# Tuning a minibinder against a helical face of a DUF2383 protein

The surface this binder covered was built from helices. Small glycines and nonpolar methionine, leucine and valine side chains lay along it, with many acidic residues and some basic ones around them. It belongs to a DUF2383 domain-containing protein from Pirellulimonas nuda, and the sequence here may represent just one domain.

Target: MTSQPTPMAAVSVAALDRVQQLLRSSFVRYLAQTSRLAAAEDQTLTTLHDIADDQQDMADRLAEQLRGLDGMPGAGAYPMAFTDSHDLALGYLLQRAVKRQREDAAALRAEAERPGLTRTAKMLLEEAHGMTLGHLQVLESEIQSSSAAAASRARQ

Starting design: SEKERKIRKIKRKLFWIFYFALDVLEDMKKEDDVDPEEYKLVMKLAEIALKLIKEVEEIIKEN

Co-folded model of the target and the binder:
């Protein structure tokens, strides 16, 4: 005899799965995965790597939760448009990362506000949303720091 | 430096805590039976996170 999943479990599995795929296939993760860190002292590249690690860790937690509800996590895939980022300057890549991060934060908010989530799923999605907004703040700071450094070198 | 990277990591985690607390507060405002003391507690956590962010920013400025 197979039991039917409850409506709350089904809603929660779907939301958790969409978000874990979103985090695994984020633009920041794409950049971190495809970049070869030429300089260990590059703060921006190190920051991208650290954000990508946070996203992987959160995606793993979301996948664990949805498996606990008898769901199966999807693998996710990077959008094909991400491959247009090759040979672009780091400053442009940061601007794209900020734009994508805002879109991801909005999608995460929508998933976390979805009616019918279990309490546990809602709390984890809100944690993921908070993480994503925190990463957005960091990326915006990197743009400001990069611009200031470039202006300083130009004056010297 | 490795020390500067760790300090920035702490700042990143404090922003994470702050925004998570804001989401929880929004949830509480939508409920008919929110406990005022629980709301005040989460509000205090958000305020502490923000205060710590400002302290970390001052440390970063000193370098």
């Amino acid at each position: 005899m197979t039991s039917q999943p409850t409506p709350m479990a089904a809603v929660s599995v779907a939301a958790l799965d969409r978000v874990q795929q979103l985090l695994r296939s984020s633009f920041v993760r794409y950049l971190a995965q495809t970049s070869r860190l030429a300089a260990a002292e590059d703060q921006t590249l190190t920051t991208l790597h650290d954000i990508a690690d946070d996203q992987q860790d959160m995606a793993d937690r979301l996948a664990e939760q949805l498996r606990g509800l008898d769901g199966m996590p999807g693998a996710g895939a990077y959008p094909m448009a991400f491959t247009d980022s090759h040979d672009l300057a780091l400053g442009y890549l940061l601007q794209r990362a900020v734009k994508r991060q805002r879109e991801d934060a909005a999608a995460l908010r929508a998933e976390a506000e979805r009616p019918g989530l279990t309490r546990t799923a809602k709390m984890l999605l809100e944690e993921a949303h908070g993480m994503t907004l925190g990463h957005l703040q960091v990326l915006e700071s990197e743009i400001q720091s990069s611009s200031a450094a470039a202006a300083s070198r130009a004056r010297q | 430096s490795e020390k500067e990277r760790k300090i920035r990591k702490i700042k990143r985690k404090l922003f994470w805590i702050f925004y998570f607390a804001l989401d929880v507060l929004e949830d509480m405002k939508k409920e008919d039976d929110v406990d005022p003391e629980e709301y005040k507690l989460v509000m205090k956590l958000a305020e502490i996170a923000l205060k710590l962010i400002k302290e970390v920013e001052e440390i970063i400025k000193e370098n």

The 63-residue minibinder met the target through its first helix. A script chose the changes, and each trial was built on the running best and compared with it. All the structures and binding outcomes here came from computation, and none was measured.

## Trial 1: Positions 8 and 20

Changing the binder's Arg8 to Leu and Phe20 to Gln was predicted to diminish binding sharply. Arg8 had hydrogen-bonded to the target's Gln43, while Phe20 had rested against the target's Met123, Glu126 and Glu127. The variant could not be placed reliably, so its contacts were unknown. Losing either the hydrogen bond or the broad aromatic surface could have mattered. The starting design remained the running best.

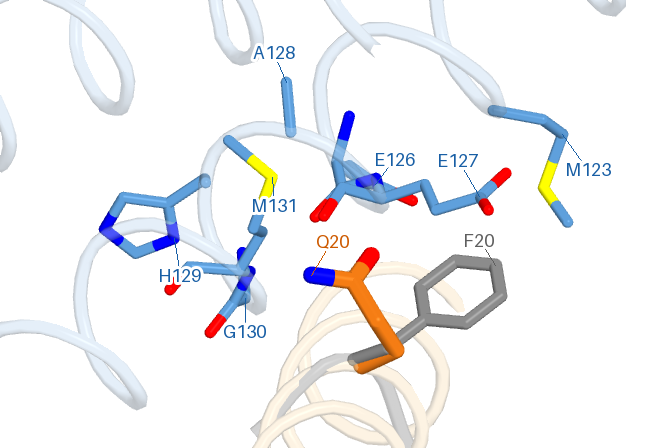
Phe20 to Gln, overlaid on the earlier pose near the target's Met123, Glu126 and Glu127, with the old side chain gray, the new one orange and target residues blue. Here and below, any dashes link polar atoms that lie close in one sampled model; only those that persist from model to model count as bonds in the text.

## Trial 2: Positions 8 and 27

Arg8 to Ile with Asp27 to Glu left predicted binding about level. Ile8 still touched the target's Gln43 but could not hydrogen-bond to it, which suggested that bond was dispensable. The longer Glu27 kept the salt bridge to the target's Lys122 and stayed near the like charge of its Glu126. The binder's Arg5 and Lys30 also lost salt bridges. Neither change was kept.

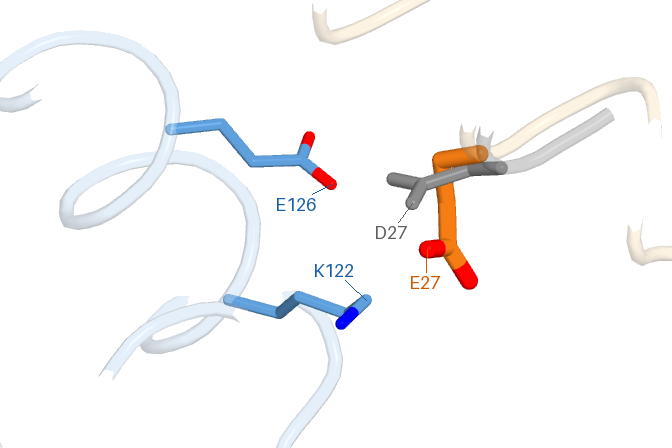
Asp27 to Glu, with the target's Lys122 and Glu126.

## Trial 3: Positions 8 and 19

Predicted binding was diminished when Arg8 went to Lys and Tyr19 to Asn. Lys8 left the target's Gln43 for a salt bridge with its Glu142. Tyr19 had lain across the target's Gly130, Leu133, Gly134 and Gln137. The smaller Asn19 kept a hydrogen bond to Gln137 but nestled only against Gly130 and Leu133. Either change might have been responsible, and both were dropped.

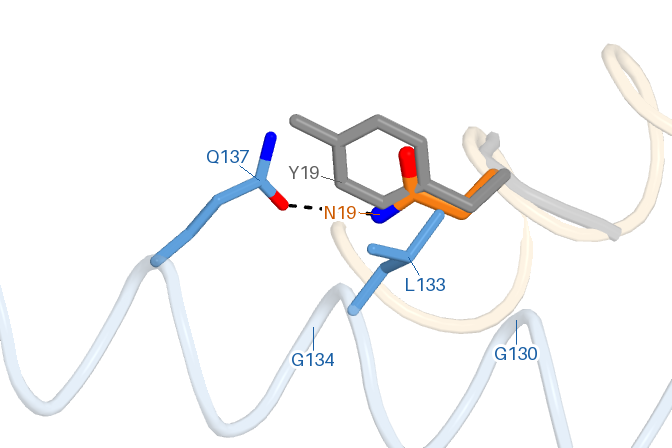
Tyr19 to Asn, with the target's Gly130, Leu133, Gly134 and Gln137.

## Trial 4: Positions 20 and 27

Phe20 to Trp plus Asp27 to Pro was predicted to diminish binding. Despite its larger ring, Trp20 held on to the target's Glu127 while losing Met123 and Glu126. Pro27 gave up the salt bridge to the target's Lys122, and the binder's Trp16, Tyr19 and Lys30 lost contacts too. Proline lacks the backbone hydrogen that a helix needs, so it may have disturbed the binding helix. The pair was discarded.

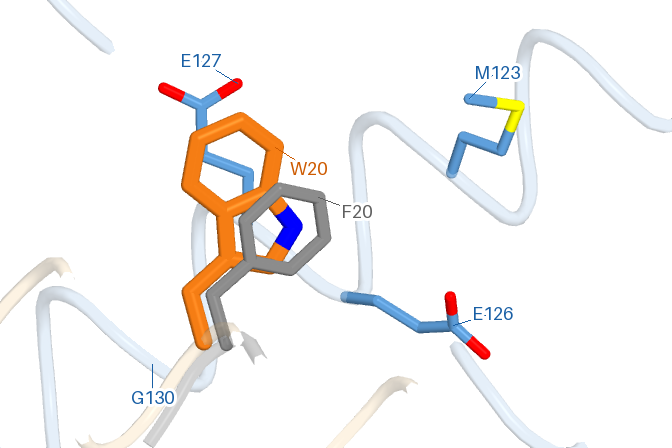
Phe20 to Trp, with the target's Met123, Glu126, Glu127 and Gly130.

## Trial 5: Positions 20 and 24

With Phe20 to Glu and Val24 to Ala, predicted binding was greatly diminished. No dependable arrangement of the complex emerged. Val24 had only grazed the target, so suspicion fell more on Glu20, which put a negative charge where a nonpolar ring had met the target's acidic Glu126 and Glu127. The running best stood.

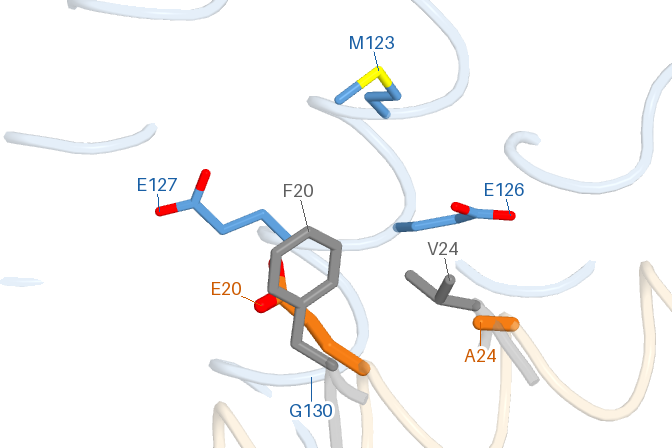
Phe20 to Glu and Val24 to Ala, with the target's Met123, Glu126, Glu127 and Gly130.

## Trial 6: Positions 16 and 23

Trp16 to His, together with Asp23 to Ser, was predicted to diminish binding severely. Trp16 had spanned the target's Met58, Glu127, Gly130 and Met131. His16 preserved a hydrogen bond to the Glu127 backbone but no longer reached Met58 or Gly130. Ser23 reproduced Asp23's contacts with the target's Glu126 and His129. The smaller, more polar ring at 16 therefore seemed the likelier cause, and neither change survived.

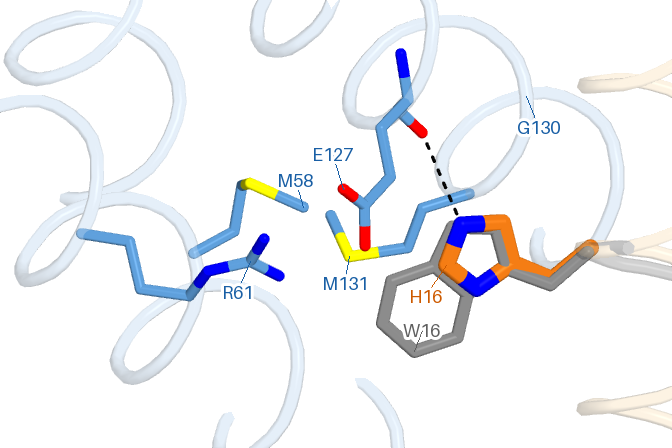
Trp16 to His, with the target's Met58, Arg61, Glu127, Gly130 and Met131.

## Trial 7: Position 37

Glu37 to Asp made no appreciable difference to predicted binding. This position, in the binder's second helix, had no lasting contact with the target in either form, and the change preserved its charge. It was not adopted.

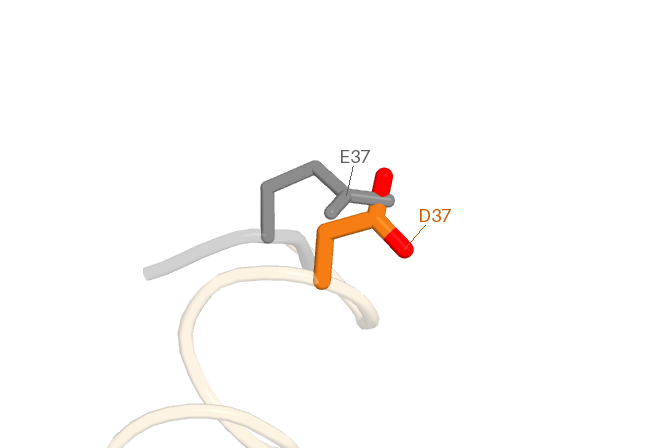
Glu37 to Asp, with no target residue near enough to draw.

## Trial 8: Positions 12 and 19

Arg12 to Ile combined with Tyr19 to Asn was predicted to boost binding. Arg12 had formed a salt bridge with the target's Asp54 and leaned on its His135 and Val138. Ile12 kept only Val138, a natural partner for a branched nonpolar side chain. Asn19 made the same contacts as in trial 3, and the binder's Lys9 settled against the target's Asp50.

Since Asn19 had now appeared in both a loss and a gain, its companion change probably mattered, though Ile12 was never tested alone. Both changes entered the running best.

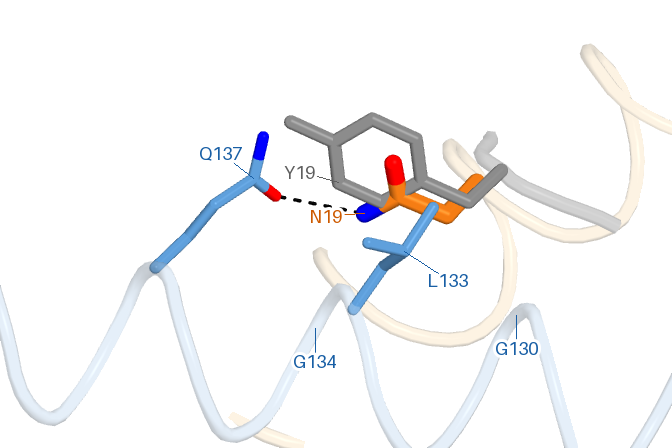
Tyr19 to Asn, beside the target's Gly130, Leu133, Gly134 and Gln137.

## Trial 9: Positions 8 and 20

Changing Arg8 to Trp and Phe20 to Gln greatly diminished predicted binding. In the running best, Arg8 touched the target's Gln43 and hydrogen-bonded to its Thr46, while Phe20 still covered its Met123, Glu126 and Glu127. The variant found no trustworthy position on the target and was dropped. Gln20 was the feature shared with trial 1, strengthening the inference that this site needed its ring.

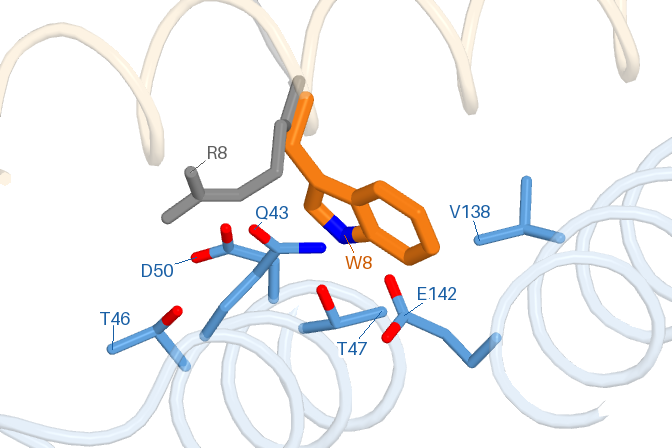
Arg8 to Trp, overlaid on the earlier pose near the target's Gln43, Thr46, Asp50 and Glu142.

## Trial 10: Positions 15 and 27

A boost in binding was predicted for Phe15 to Ala with Asp27 to Arg. Phe15 had covered the target's Gly134, Gln137 and Val138, whereas Ala15 touched only Gly134. Asp27, by now without its Lys122 salt bridge, had sat near the target's negative Glu126. Arg27 turned that mismatch into a salt bridge, although it approached the target's positive Arg119.

Elsewhere, the binder's Arg8 gained a salt bridge to Glu142, Trp16 reached Asp54 and Asn19 reached Gly134, while Phe20 lost Met123. The charge reversal may have helped, or the smaller alanine may have let the helix settle differently. Both were carried forward.

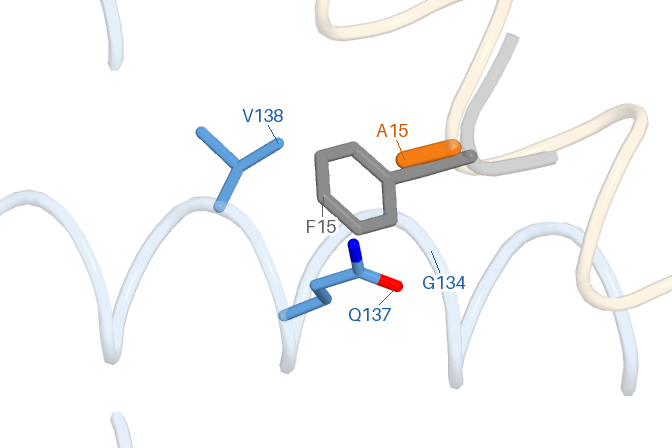
Phe15 to Ala, with the target's Gly134, Gln137 and Val138.

## Trial 11: Positions 4 and 13

Predicted binding held steady after Glu4 to Asp and Lys13 to Gln. Either acid at position 4 merely brushed the target's Gln43. Neutral Gln13 lost Lys13's salt bridge to the target's Asp54, which apparently contributed little. The running best was retained.

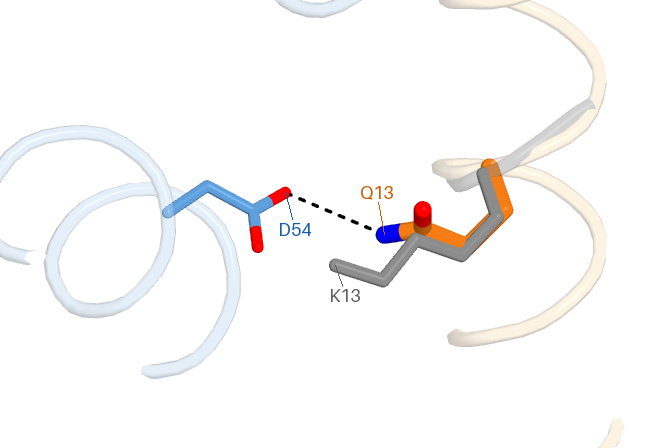
Lys13 to Gln, with the target's Asp54.

## Trial 12: Positions 12 and 20

Ile12 to Met and Phe20 to Tyr were together predicted to diminish binding. Met12 reached beyond the target's Val138 to its Asp50 and His135, and Tyr20 kept Phe20's contacts with Glu126 and Glu127. However, the binder's Arg8 lost its Glu142 salt bridge, Lys11 its hydrogen bond to Ser141, and Trp16 its contact with Asp54. The longer methionine or the added hydroxyl may have nudged the helix. Neither was kept.

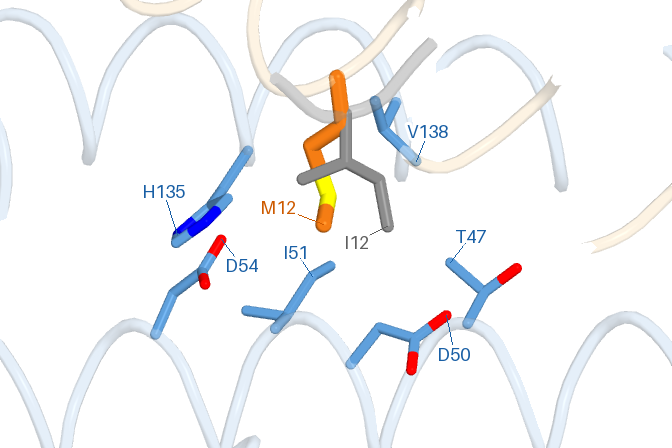
Ile12 to Met, with the target's Asp50, Asp54, His135 and Val138.

## Trial 13: Position 23

On its own, Asp23 to Ile was predicted to boost binding. Asp23 had made a salt bridge to the target's Arg109 and hydrogen bonds to its His129 and the Gly130 backbone. Ile23 surrendered these and fitted against the target's Glu126, His129 and Leu133.

The gain belonged to this change alone. A plausible reading was that burying nonpolar surface here paid better than polar bonds, which require stripping water from a charged group near another acid. Ile23 joined the running best.

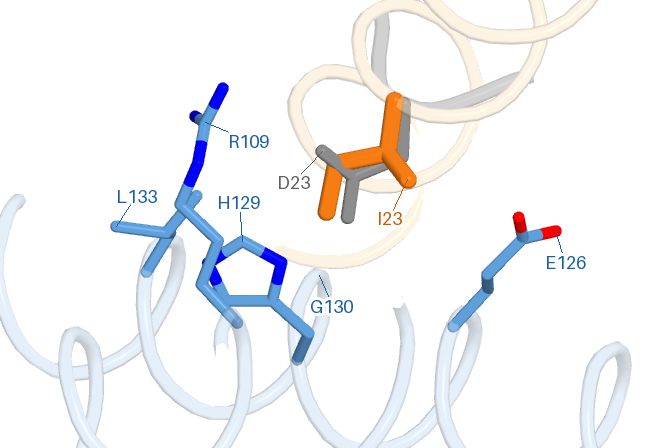
Asp23 to Ile, with the target's Arg109, Glu126, His129, Gly130 and Leu133.

## Trial 14: Positions 19 and 30

Asn19 to Val with Lys30 to Asp diminished predicted binding by a wide margin. Val19 stayed against the target's Gly130 and Leu133 but lost Gly134 and the hydrogen bond to Gln137, which both tyrosine and asparagine had supplied. Asp30 lost Lys30's salt bridge to the target's Glu113 and made no stable contact. Either loss could have contributed, although that bridge had vanished harmlessly in trial 2. Both changes were rejected.

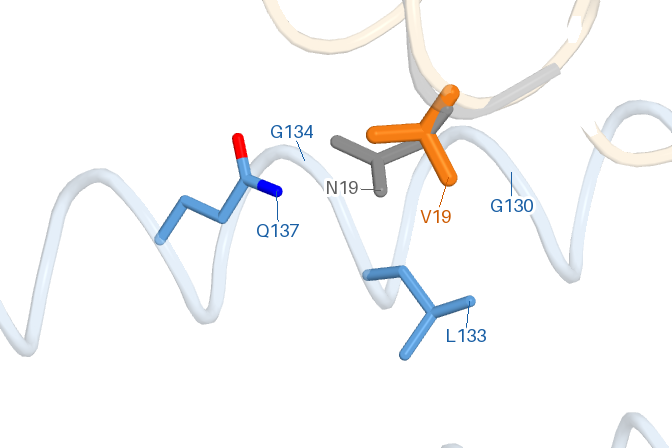
Asn19 to Val, with the target's Gly130, Leu133, Gly134 and Gln137.

## Trial 15: Positions 23 and 27

For Ile23 to Lys and Arg27 to Tyr, the prediction was greatly diminished binding. Lys23 retained isoleucine's neighbors, adding a salt bridge to the target's Glu126 and a hydrogen bond to its His129. Tyr27 lost Arg27's bridge to Glu126 and only skimmed the target's Lys122. Burying a charge at 23 again may have been costly, as may losing Arg27. The running best stayed in place.

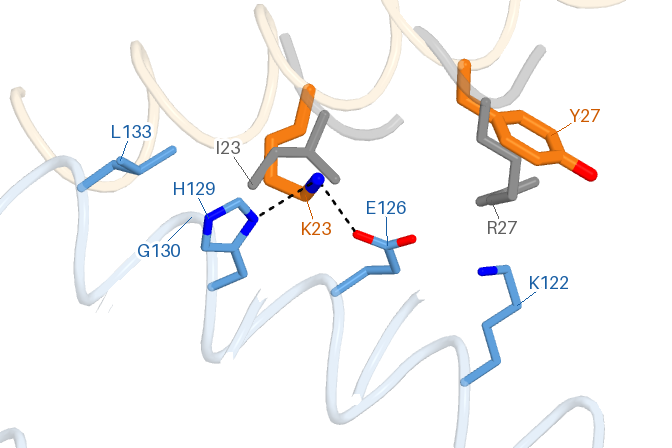
Ile23 to Lys and Arg27 to Tyr, with the target's Lys122, Glu126, His129 and Leu133.

## Trial 16: Positions 11 and 16

Lys11 to Asn and Trp16 to Tyr left predicted binding essentially unchanged. Asn11 lost the hydrogen bond to the target's Ser141. Tyr16 let go of the target's Asp54 and Met58 but remained against Glu127 and Met131, hydrogen-bonding to Glu127. Histidine had made similar contacts in trial 6, so contacts alone did not explain the contrast. Tyrosine's larger ring or a new salt bridge from the binder's Asp35 to the target's Arg119 may have helped. The pair was not adopted.

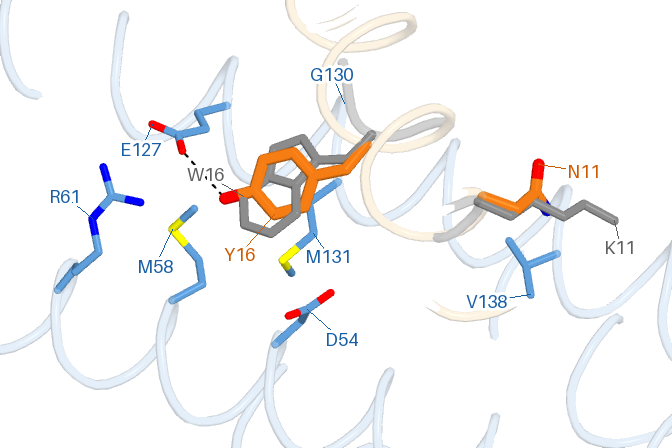
Trp16 to Tyr and Lys11 to Asn, with the target's Asp54, Met58, Glu127, Met131 and Val138.

## Trial 17: Positions 26 and 48

Glu26 to Asn with Ile48 to Glu was predicted to leave binding much as it was. Glu26 had bridged to the target's Arg109 while sitting near its negative Glu113. Asn26 did neither, so the lost attraction and lost repulsion may have cancelled. Position 48, in the binder's second helix, stayed clear of the target. Neither change was kept.

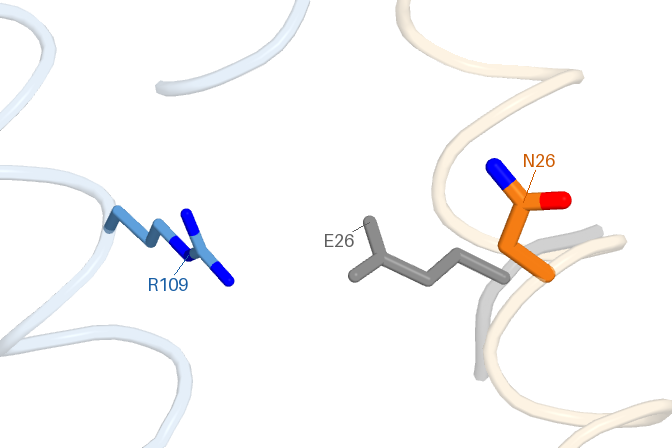
Glu26 to Asn, with the target's Arg109.

## The best design and what the target favored

The overall best was the design from trial 13, carrying Arg12 to Ile, Phe15 to Ala, Tyr19 to Asn, Asp23 to Ile and Asp27 to Arg. It was predicted to bind far better than the starting design, with a confidently modelled interface.

Final design: SEKERKIRKIKIKLAWIFNFALIVLERMKKEDDVDPEEYKLVMKLAEIALKLIKEVEEIIKEN

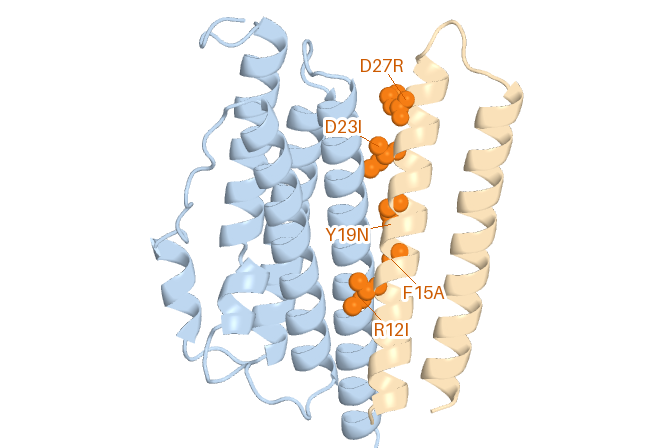
The final complex, with the target pale blue, the binder pale orange and side chains that differ from the start shown as orange spheres.

The predictions favored an interface carried by binder positions 12, 15, 16, 19, 20, 23 and 27, along one face of the first helix. Isoleucine at 23, against the target's Glu126, His129 and Leu133, had the most direct support. The other preferences were inferred from paired changes.

Position 16 favored a large aromatic ring, tryptophan or tyrosine, over the target's Glu127 and Met131. Position 20 favored phenylalanine beside Glu126 and Glu127, as every variant replacing it fared worse. The best design also placed isoleucine at 12 against the target's Val138, a small alanine at 15 over Gly134, a hydrogen-bonding side chain at 19 for Gln137, and arginine at 27 for Glu126. Binder positions 4, 11, 13, 26, 37 and 48 tolerated the changes tried.

The predictions argued against glutamine or glutamate at 20, histidine at 16, a charge at 23 and proline within the binding helix. They also cautioned against prizing every salt bridge: on this surface, well-placed nonpolar side chains tended to fare better than extra polar bonds.